The target is a bacterial endonuclease: MYYIYAIVSEVDQRIYVGFTTDVQKRLKEHNNGKTTSTKGYRPWNILVVEEVTNREEARKREKYLKSGIGKEYLKRHRDT

The starting antibody Fv, with its heavy (HC) and light (LC) chains each numbered sequentially: VH: QVQLQESGPGLVKPSETLSLTCTVSGFTVSFFHLHWVRQAPGKGLEWLGVIYPNRKTIYNTPFTSRLTISVDTSKNQFSLKLSSVTAADTAVYYCARQNDTYFSHWGQGTLVTVSS VL: EIVLTQSPDFQSVTPKEKVTITCRASQSVGTYLHWYQQKPDQSPKLLIKHISSLESGIPSRFSGSGSGTDFTLTINSLEAEDAATYYCQQMYDLPVTFGQGTKLEIK

In silico complex, binder last:
Amino acid sequence: MYYIYAIVSEVDQRIYVGFTTDVQKRLKEHNNGKTTSTKGYRPWNILVVEEVTNREEARKREKYLKSGIGKEYLKRHRDT
Amino acid sequence: QVQLQESGPGLVKPSETLSLTCTVSGFTVSFFHLHWVRQAPGKGLEWLGVIYPNRKTIYNTPFTSRLTISVDTSKNQFSLKLSSVTAADTAVYYCARQNDTYFSHWGQGTLVTVSS
Amino acid sequence: EIVLTQSPDFQSVTPKEKVTITCRASQSVGTYLHWYQQKPDQSPKLLIKHISSLESGIPSRFSGSGSGTDFTLTINSLEAEDAATYYCQQMYDLPVTFGQGTKLEIK
């Protein structure tokens, strides 16, 4: 079972997208400074979590959410 | 296994508050967008509202003054309160978990009858 | 608010025939148009997501098509178990809206 997640920085509202098998553990890693790209903008909060059935679909969905169109979809959720 | 189950009184008097709880298992309630949807007998599906992971709520326009959706993370539950009910609020009430822009998992639904 | 209008409201159908149900949106909903099946006394069951993507465990006789404002659910060879009410749903914008439903019965 894979999860796509989007998290929002409290510092400047930027969005980070990733996928994992354990959302709670991964969020703690981000907020504990264990990920170079996110440690400077802590703390991070969940914006979206989506369930996907396999790794290939997880990579496909992650790529989409990192695209221009996918980012606008996520920004609409953030700004609502 | 992801499961949602509605619970609460099946009979509510007019002008009182309808209160339902959705108990979930197989996922953490605070990570997902969680919805309430209802269906009057013999009628279609009507969206009531959503609660986000950050606890923000958005309610369908007819319900903004009467509806409260909330989360209890310690019990892994989320709840519906609808105040000042009338016979028009008689319906089967469903809780649902959003995935993407669709509802992948639904509770079994619970009938609430508003009657004197 | 985006209104979804289904056609027909009701259809009585002979087994093994092809069934077509339409859903028209009052404005474009992009790809955020999904289909559900609901049998009596049951919760809705997701059939098709994003216009045409079949949900896991759904028989291949179900298919979806369309774009923009006009969408179609097709059952290629109806089986008795397909007697149910069908709903389209959008979440391009809030509020979430559903079509009024299409009830299929067996002749």

All structures and outcomes described here are model predictions, not experimental results.

The first trial, LC p.Tyr32Glu, replaces a CDR-L1 residue that hydrogen-bonds to target Tyr64 (target residues carry no chain prefix). Basically, predicted binding does not move, and the starting design remains the current lead. Glutamate finds no steady partner, suggesting that this hydrogen bond is dispensable.

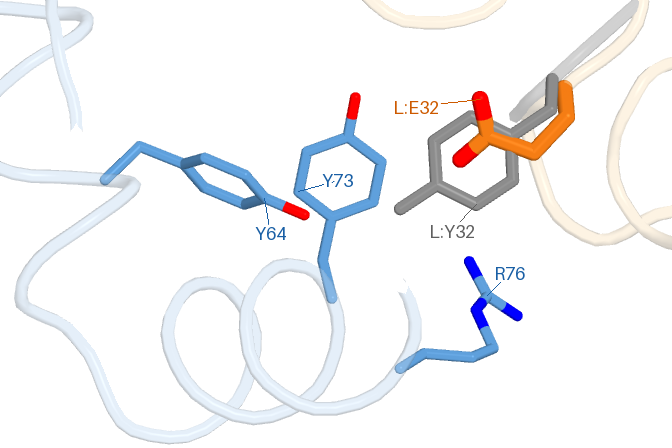
LC p.Tyr32Glu, with the old side chain in gray, the new one in orange, and target Tyr64, Tyr73 and Arg76 in blue. In every panel, a dashed line is a polar contact in that particular model; the text goes by what most predictions agree on, which may be fewer bonds.

HC p.Phe31Leu + HC p.Asn99Ser + LC p.Tyr32Leu changes three contacting residues. HC Phe31 in CDR-H1 rests against Val23 and Gln24, HC Asn99 in CDR-H3 lies along Glu50 and Glu51, and LC Tyr32 bonds to Tyr64. The model says the combination greatly weakens the interface. It cannot place the antibody reliably, and no single substitution can be blamed.

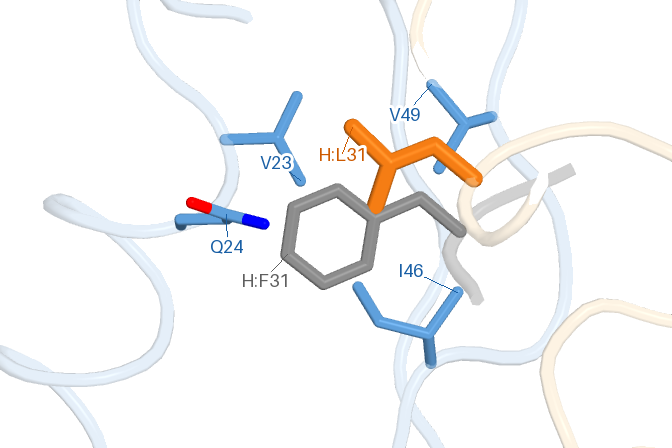
HC p.Phe31Leu beside target Val23, Gln24, Ile46 and Val49.

HC p.Phe31His changes only the ring against Val23 and Gln24. In summary, it is a predicted setback. Histidine keeps both contacts and adds Ile46, but the backbone of HC Asp100 loses its hydrogen bond to Tyr73. This largely nonpolar patch may suit a polar ring poorly.

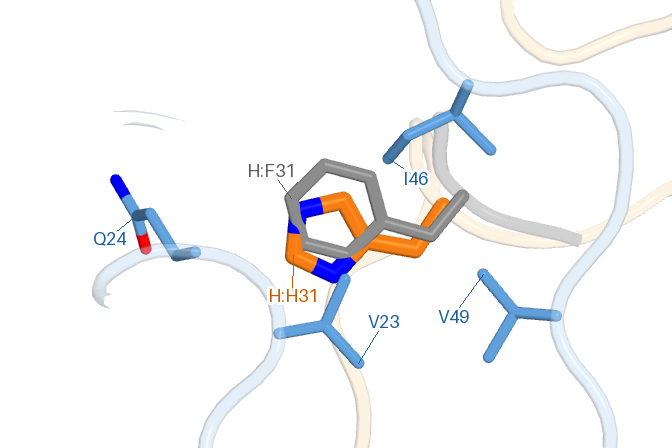
HC p.Phe31His with target Val23, Gln24, Ile46 and Val49.

HC p.Asn99Thr removes the amide that touches Glu50 and hydrogen-bonds to the Glu51 backbone. It pushes predicted binding sharply downward. No trustworthy complex emerges; the shorter, branched threonine probably cannot reproduce asparagine's bond to the strand.

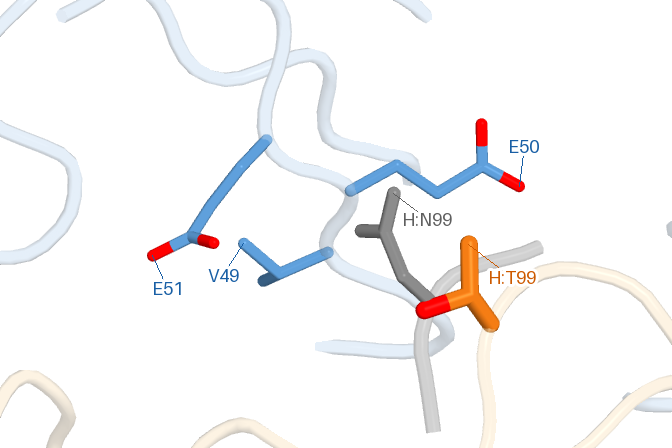
HC p.Asn99Thr alongside target Val49, Glu50 and Glu51.

HC p.Ile58Tyr alters a CDR-H2 residue resting on the target's terminal Thr80. The model rates the interface about as strong as before. Tyrosine makes no lasting contact, HC Lys56 releases Thr80, and LC Tyr32 loses its bond to Tyr64, so these contacts appear to contribute little.

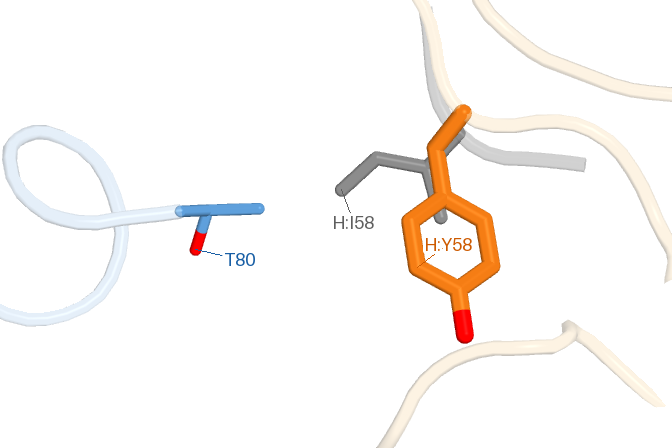
HC p.Ile58Tyr near target Thr80.

HC p.Asp100Ala replaces a CDR-H3 residue that forms a salt bridge with Arg61, sits near the like-charged Glu50, and bonds through its backbone to Tyr73. The prediction is a neutral change. Alanine only grazes all three, and HC His33 loses its bond to Leu47. Relief of charge repulsion may offset the lost attractions.

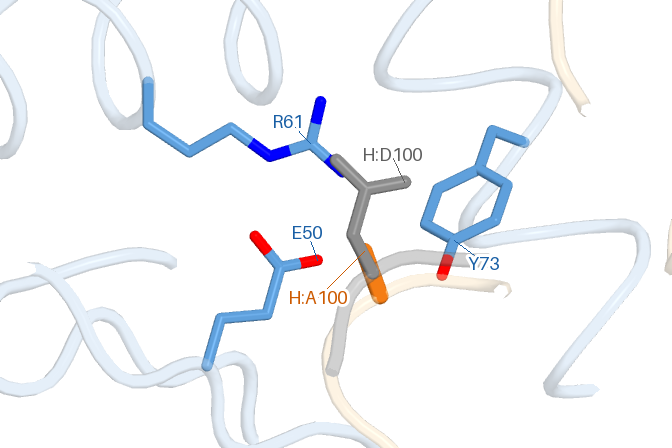
HC p.Asp100Ala among target Glu50, Arg61 and Tyr73.

HC p.Phe31Leu + HC p.His33Tyr + HC p.Asn54Ser changes the ring on Val23 and Gln24, a CDR-H1 histidine that bonds to the Leu47 backbone and touches His77, and a noncontacting CDR-H2 asparagine. Essentially, modelled binding stays level. Leucine adds Ile46 and tyrosine adds Val48 to the old contacts, serine remains free, and HC Tyr52 bonds to Thr80. Extra contacts evidently do not guarantee a gain.

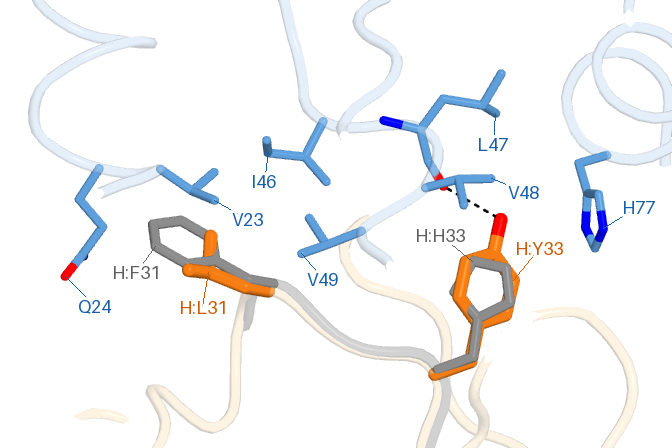
HC p.Phe31Leu + HC p.His33Tyr with target Val23, Gln24, Ile46 through Val49, and His77.

HC p.His33Trp + HC p.Lys56Arg + HC p.Ser104Ala changes the same histidine, a CDR-H2 lysine bonded to the Thr80 backbone, and a CDR-H3 serine without a target partner. The model says this greatly strengthens the interface, and the variant becomes the current lead. Tryptophan keeps the Leu47 backbone bond while fitting against Leu47, Val48, Tyr73 and His77. Arginine adds a bond to the Arg78 backbone; alanine remains uninvolved. HC Phe32 leaves Tyr3, but HC Phe31 pairs backbone to backbone with Val49 and HC Tyr52 bonds to His77. An indole spanning strand and helix is a plausible cause, though this trial does not isolate it.

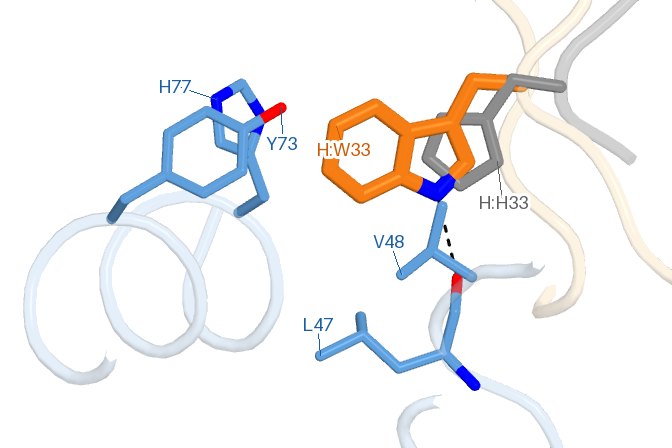
HC p.His33Trp with target Leu47, Val48, Tyr73 and His77.

LC p.Pro95Arg replaces a CDR-L3 proline with no steady target contact. In sum, it is a predicted improvement and joins the current lead. Arginine has no steady contact either, but neighboring LC Leu94 now meets Arg76 and Thr80, and HC Tyr52 settles against Thr80, while HC Pro53 leaves Leu47. The benefit seems indirect, perhaps because removing proline lets the loop adjust.

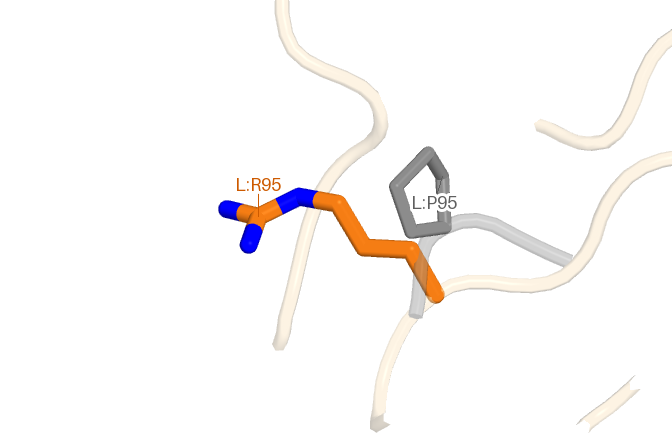
LC p.Pro95Arg, with no target residue near enough to be drawn.

HC p.Phe31Leu + HC p.Arg56Lys + HC p.Ala104Ser replaces the ring now touching Val23, Gln24, Ile46 and Val49, and reverts both the arginine on Thr80 and the noncontacting alanine. Predicted binding is basically unmoved, so the current lead stands. Leucine retains only Gln24, and lysine merely brushes Arg78 and Thr80. Tolerance of both reversions points to tryptophan as the source of the earlier large gain.

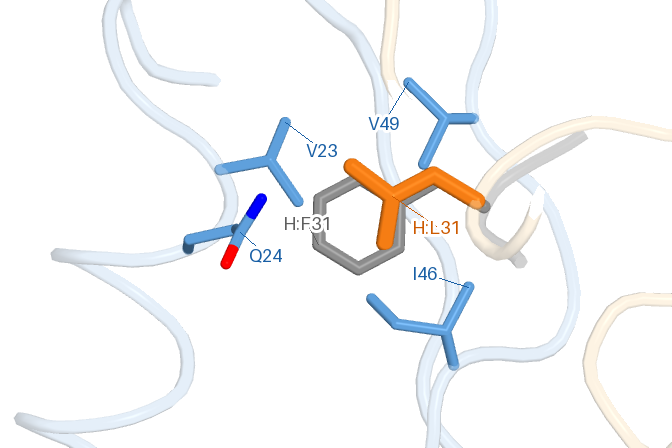
HC p.Phe31Leu near target Val23, Gln24, Ile46 and Val49.

HC p.Phe31Asn + HC p.Asp100Ser + LC p.Leu94Phe alters that same ring, the aspartate paired with Arg61, and the leucine against Arg76, His77 and Thr80. The model finds a much weaker interface. Asparagine bonds to Gln24 and holds Val49 but gives up Val23 and Ile46, serine trades the salt bridge for a hydrogen bond, and phenylalanine reaches only Thr80. Lost packing may be responsible, but the three effects cannot be separated.

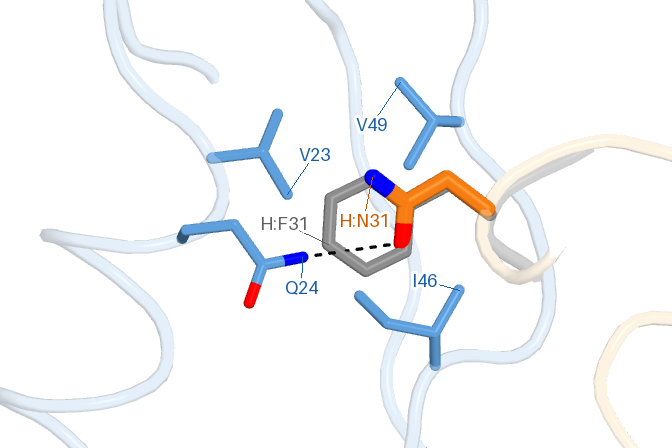
HC p.Phe31Asn beside target Val23, Gln24, Ile46 and Val49.

HC p.Trp33His reverts only the indole lying against Leu47, Val48, Tyr73 and His77. The computed verdict is a setback. Histidine keeps the Leu47 bond and His77 contact but loses the rest, and the bonds from HC Phe31 to Val49 and HC Tyr52 to His77 disappear. This isolates a benefit of tryptophan, which apparently both fills the site and seats its neighbors.

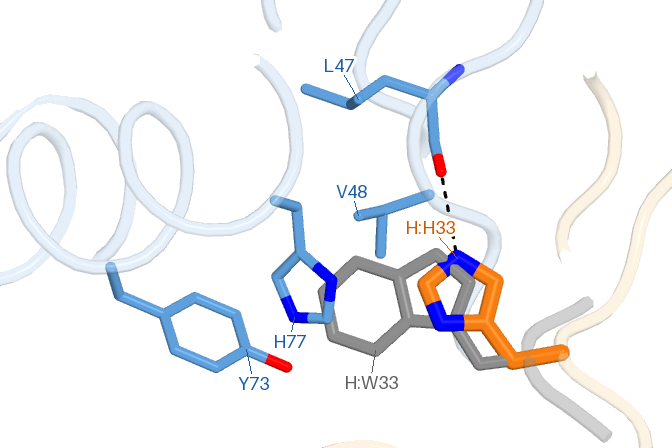
HC p.Trp33His with target Leu47, Val48, Tyr73 and His77.

HC p.Arg56Tyr exchanges the arginine resting on Thr80 for an aromatic residue. It drives expected binding steeply downward. Tyrosine bonds to the Arg78 backbone and HC Tyr52 engages Ile46, but HC Trp33 loses its packing with Leu47 and Val48, and HC Phe31 its bond to Val49. A rigid ring may shift the binder where flexible lysine or arginine can adapt.

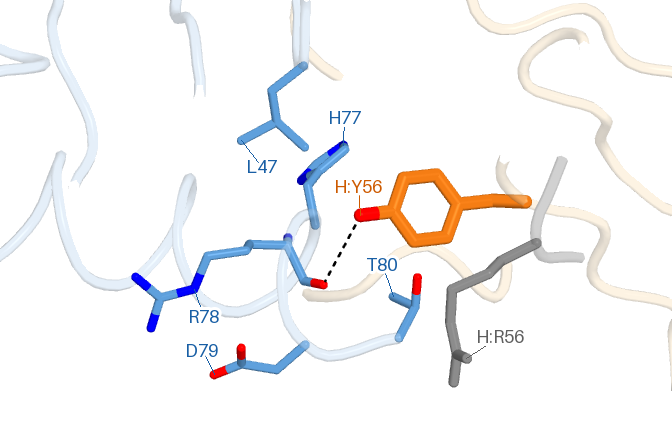
HC p.Arg56Tyr with target Leu47 and His77 through Thr80.

HC p.Tyr52Trp + HC p.Asn99Ser + LC p.Tyr92Met changes the CDR-H2 tyrosine on His77 and Thr80, the asparagine bonded to Glu51, and a CDR-L3 tyrosine whose backbone bonds to Arg76. According to the model, the interface weakens severely. No dependable arrangement is found. Loss of HC Asn99 is a likely contributor, given the result with threonine alone.

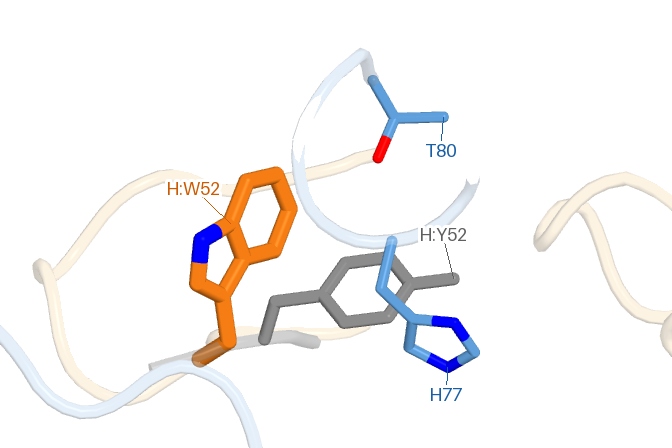
HC p.Tyr52Trp near target His77 and Thr80.

HC p.Tyr52His shrinks the side chain that hydrogen-bonds to His77 and touches Thr80. In short, it is a predicted step back. Histidine only skims Ile46, Leu47 and His77, and HC Phe31 loses Val49, although HC Gln98 gains a bond to His77. Tyrosine's longer reach probably matters here.

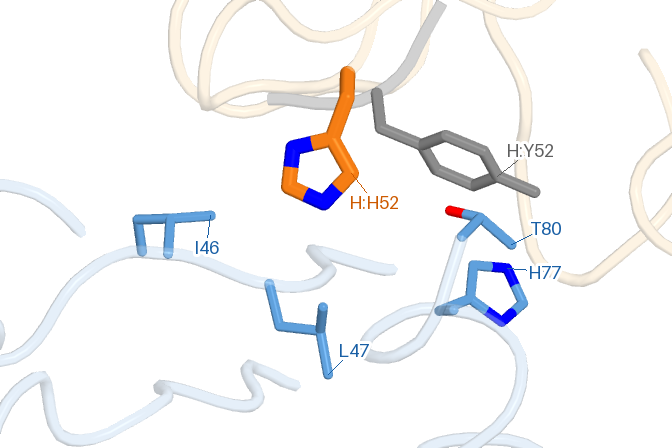
HC p.Tyr52His with target Ile46, Leu47, His77 and Thr80.

HC p.Asp100Tyr puts a large ring in place of the carboxylate near Glu50 and Arg61. Modelled binding falls a long way. Tyrosine touches both residues but lacks the salt bridge and the Tyr73 bond, while HC Gln98 loses Tyr73 and HC Asn99 loses Glu50. Since alanine is tolerated in the starting design, bulk is a likelier cause than lost charge.

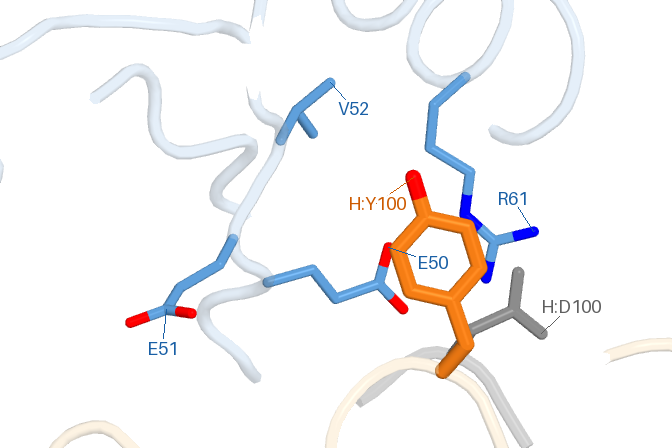
HC p.Asp100Tyr among target Glu50, Glu51, Val52 and Arg61.

HC p.Arg97Tyr replaces the CDR-H3 arginine that forms a salt bridge with Glu51. The model says this greatly weakens the interface. Tyrosine hydrogen-bonds to Glu51, but the bonds from HC Tyr52 to His77 and HC Gln98 to Tyr73 vanish. A neutral donor seems a poor replacement for a positive charge beside this acidic stretch.

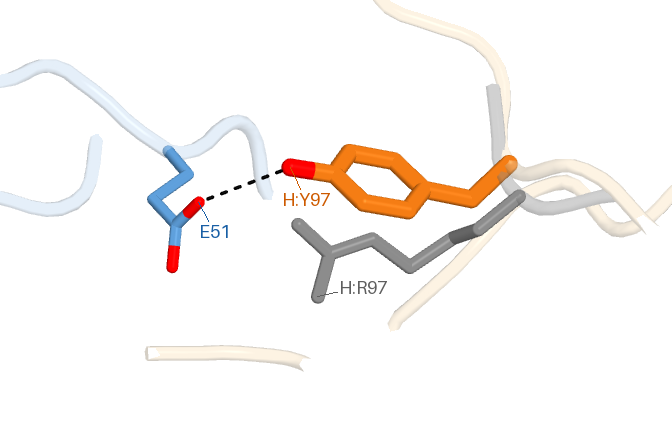
HC p.Arg97Tyr beside target Glu51.

The best design carries HC p.His33Trp + HC p.Lys56Arg + HC p.Ser104Ala + LC p.Pro95Arg. Its interface is modelled with confidence, and it is predicted to bind far better than the starting design.

Its sequence is: VH: QVQLQESGPGLVKPSETLSLTCTVSGFTVSFFWLHWVRQAPGKGLEWLGVIYPNRRTIYNTPFTSRLTISVDTSKNQFSLKLSSVTAADTAVYYCARQNDTYFAHWGQGTLVTVSS VL: EIVLTQSPDFQSVTPKEKVTITCRASQSVGTYLHWYQQKPDQSPKLLIKHISSLESGIPSRFSGSGSGTDFTLTINSLEAEDAATYYCQQMYDLRVTFGQGTKLEIK

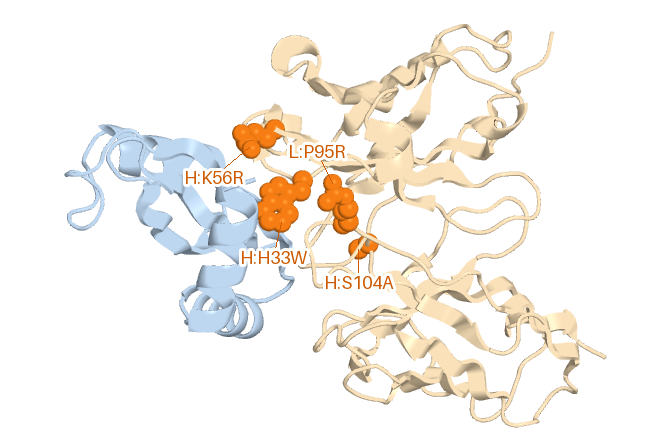
The final complex, with the target in pale blue, the binder in pale orange, and side chains that differ from the start as orange spheres.

The predictions favor a binder that holds both the target strand from Ile46 to Glu51 and the helix bearing Tyr73, Arg76 and His77. Tryptophan at HC 33 bridges the two, combining a broad ring with a hydrogen bond to the target backbone, and tyrosine at HC 52 supports it at His77. Glu51 is best met by arginine at HC 97 for its charge and asparagine at HC 99 for its backbone.

Around this core, the model prefers a hydrophobic residue at HC 31, a flexible cation at HC 56 and a compact residue at HC 100. It also favors arginine over proline at LC 95, apparently for the way LC Leu94 then meets the helix. LC 32 and HC 58 each tolerate losing their contact in the starting design. The changes to avoid are polar residues at HC 31, histidine at HC 33 or HC 52, replacement of HC Asn99, and tyrosine at HC 56, HC 97 or HC 100, where the ring makes contacts of its own but disturbs others across the predicted interface.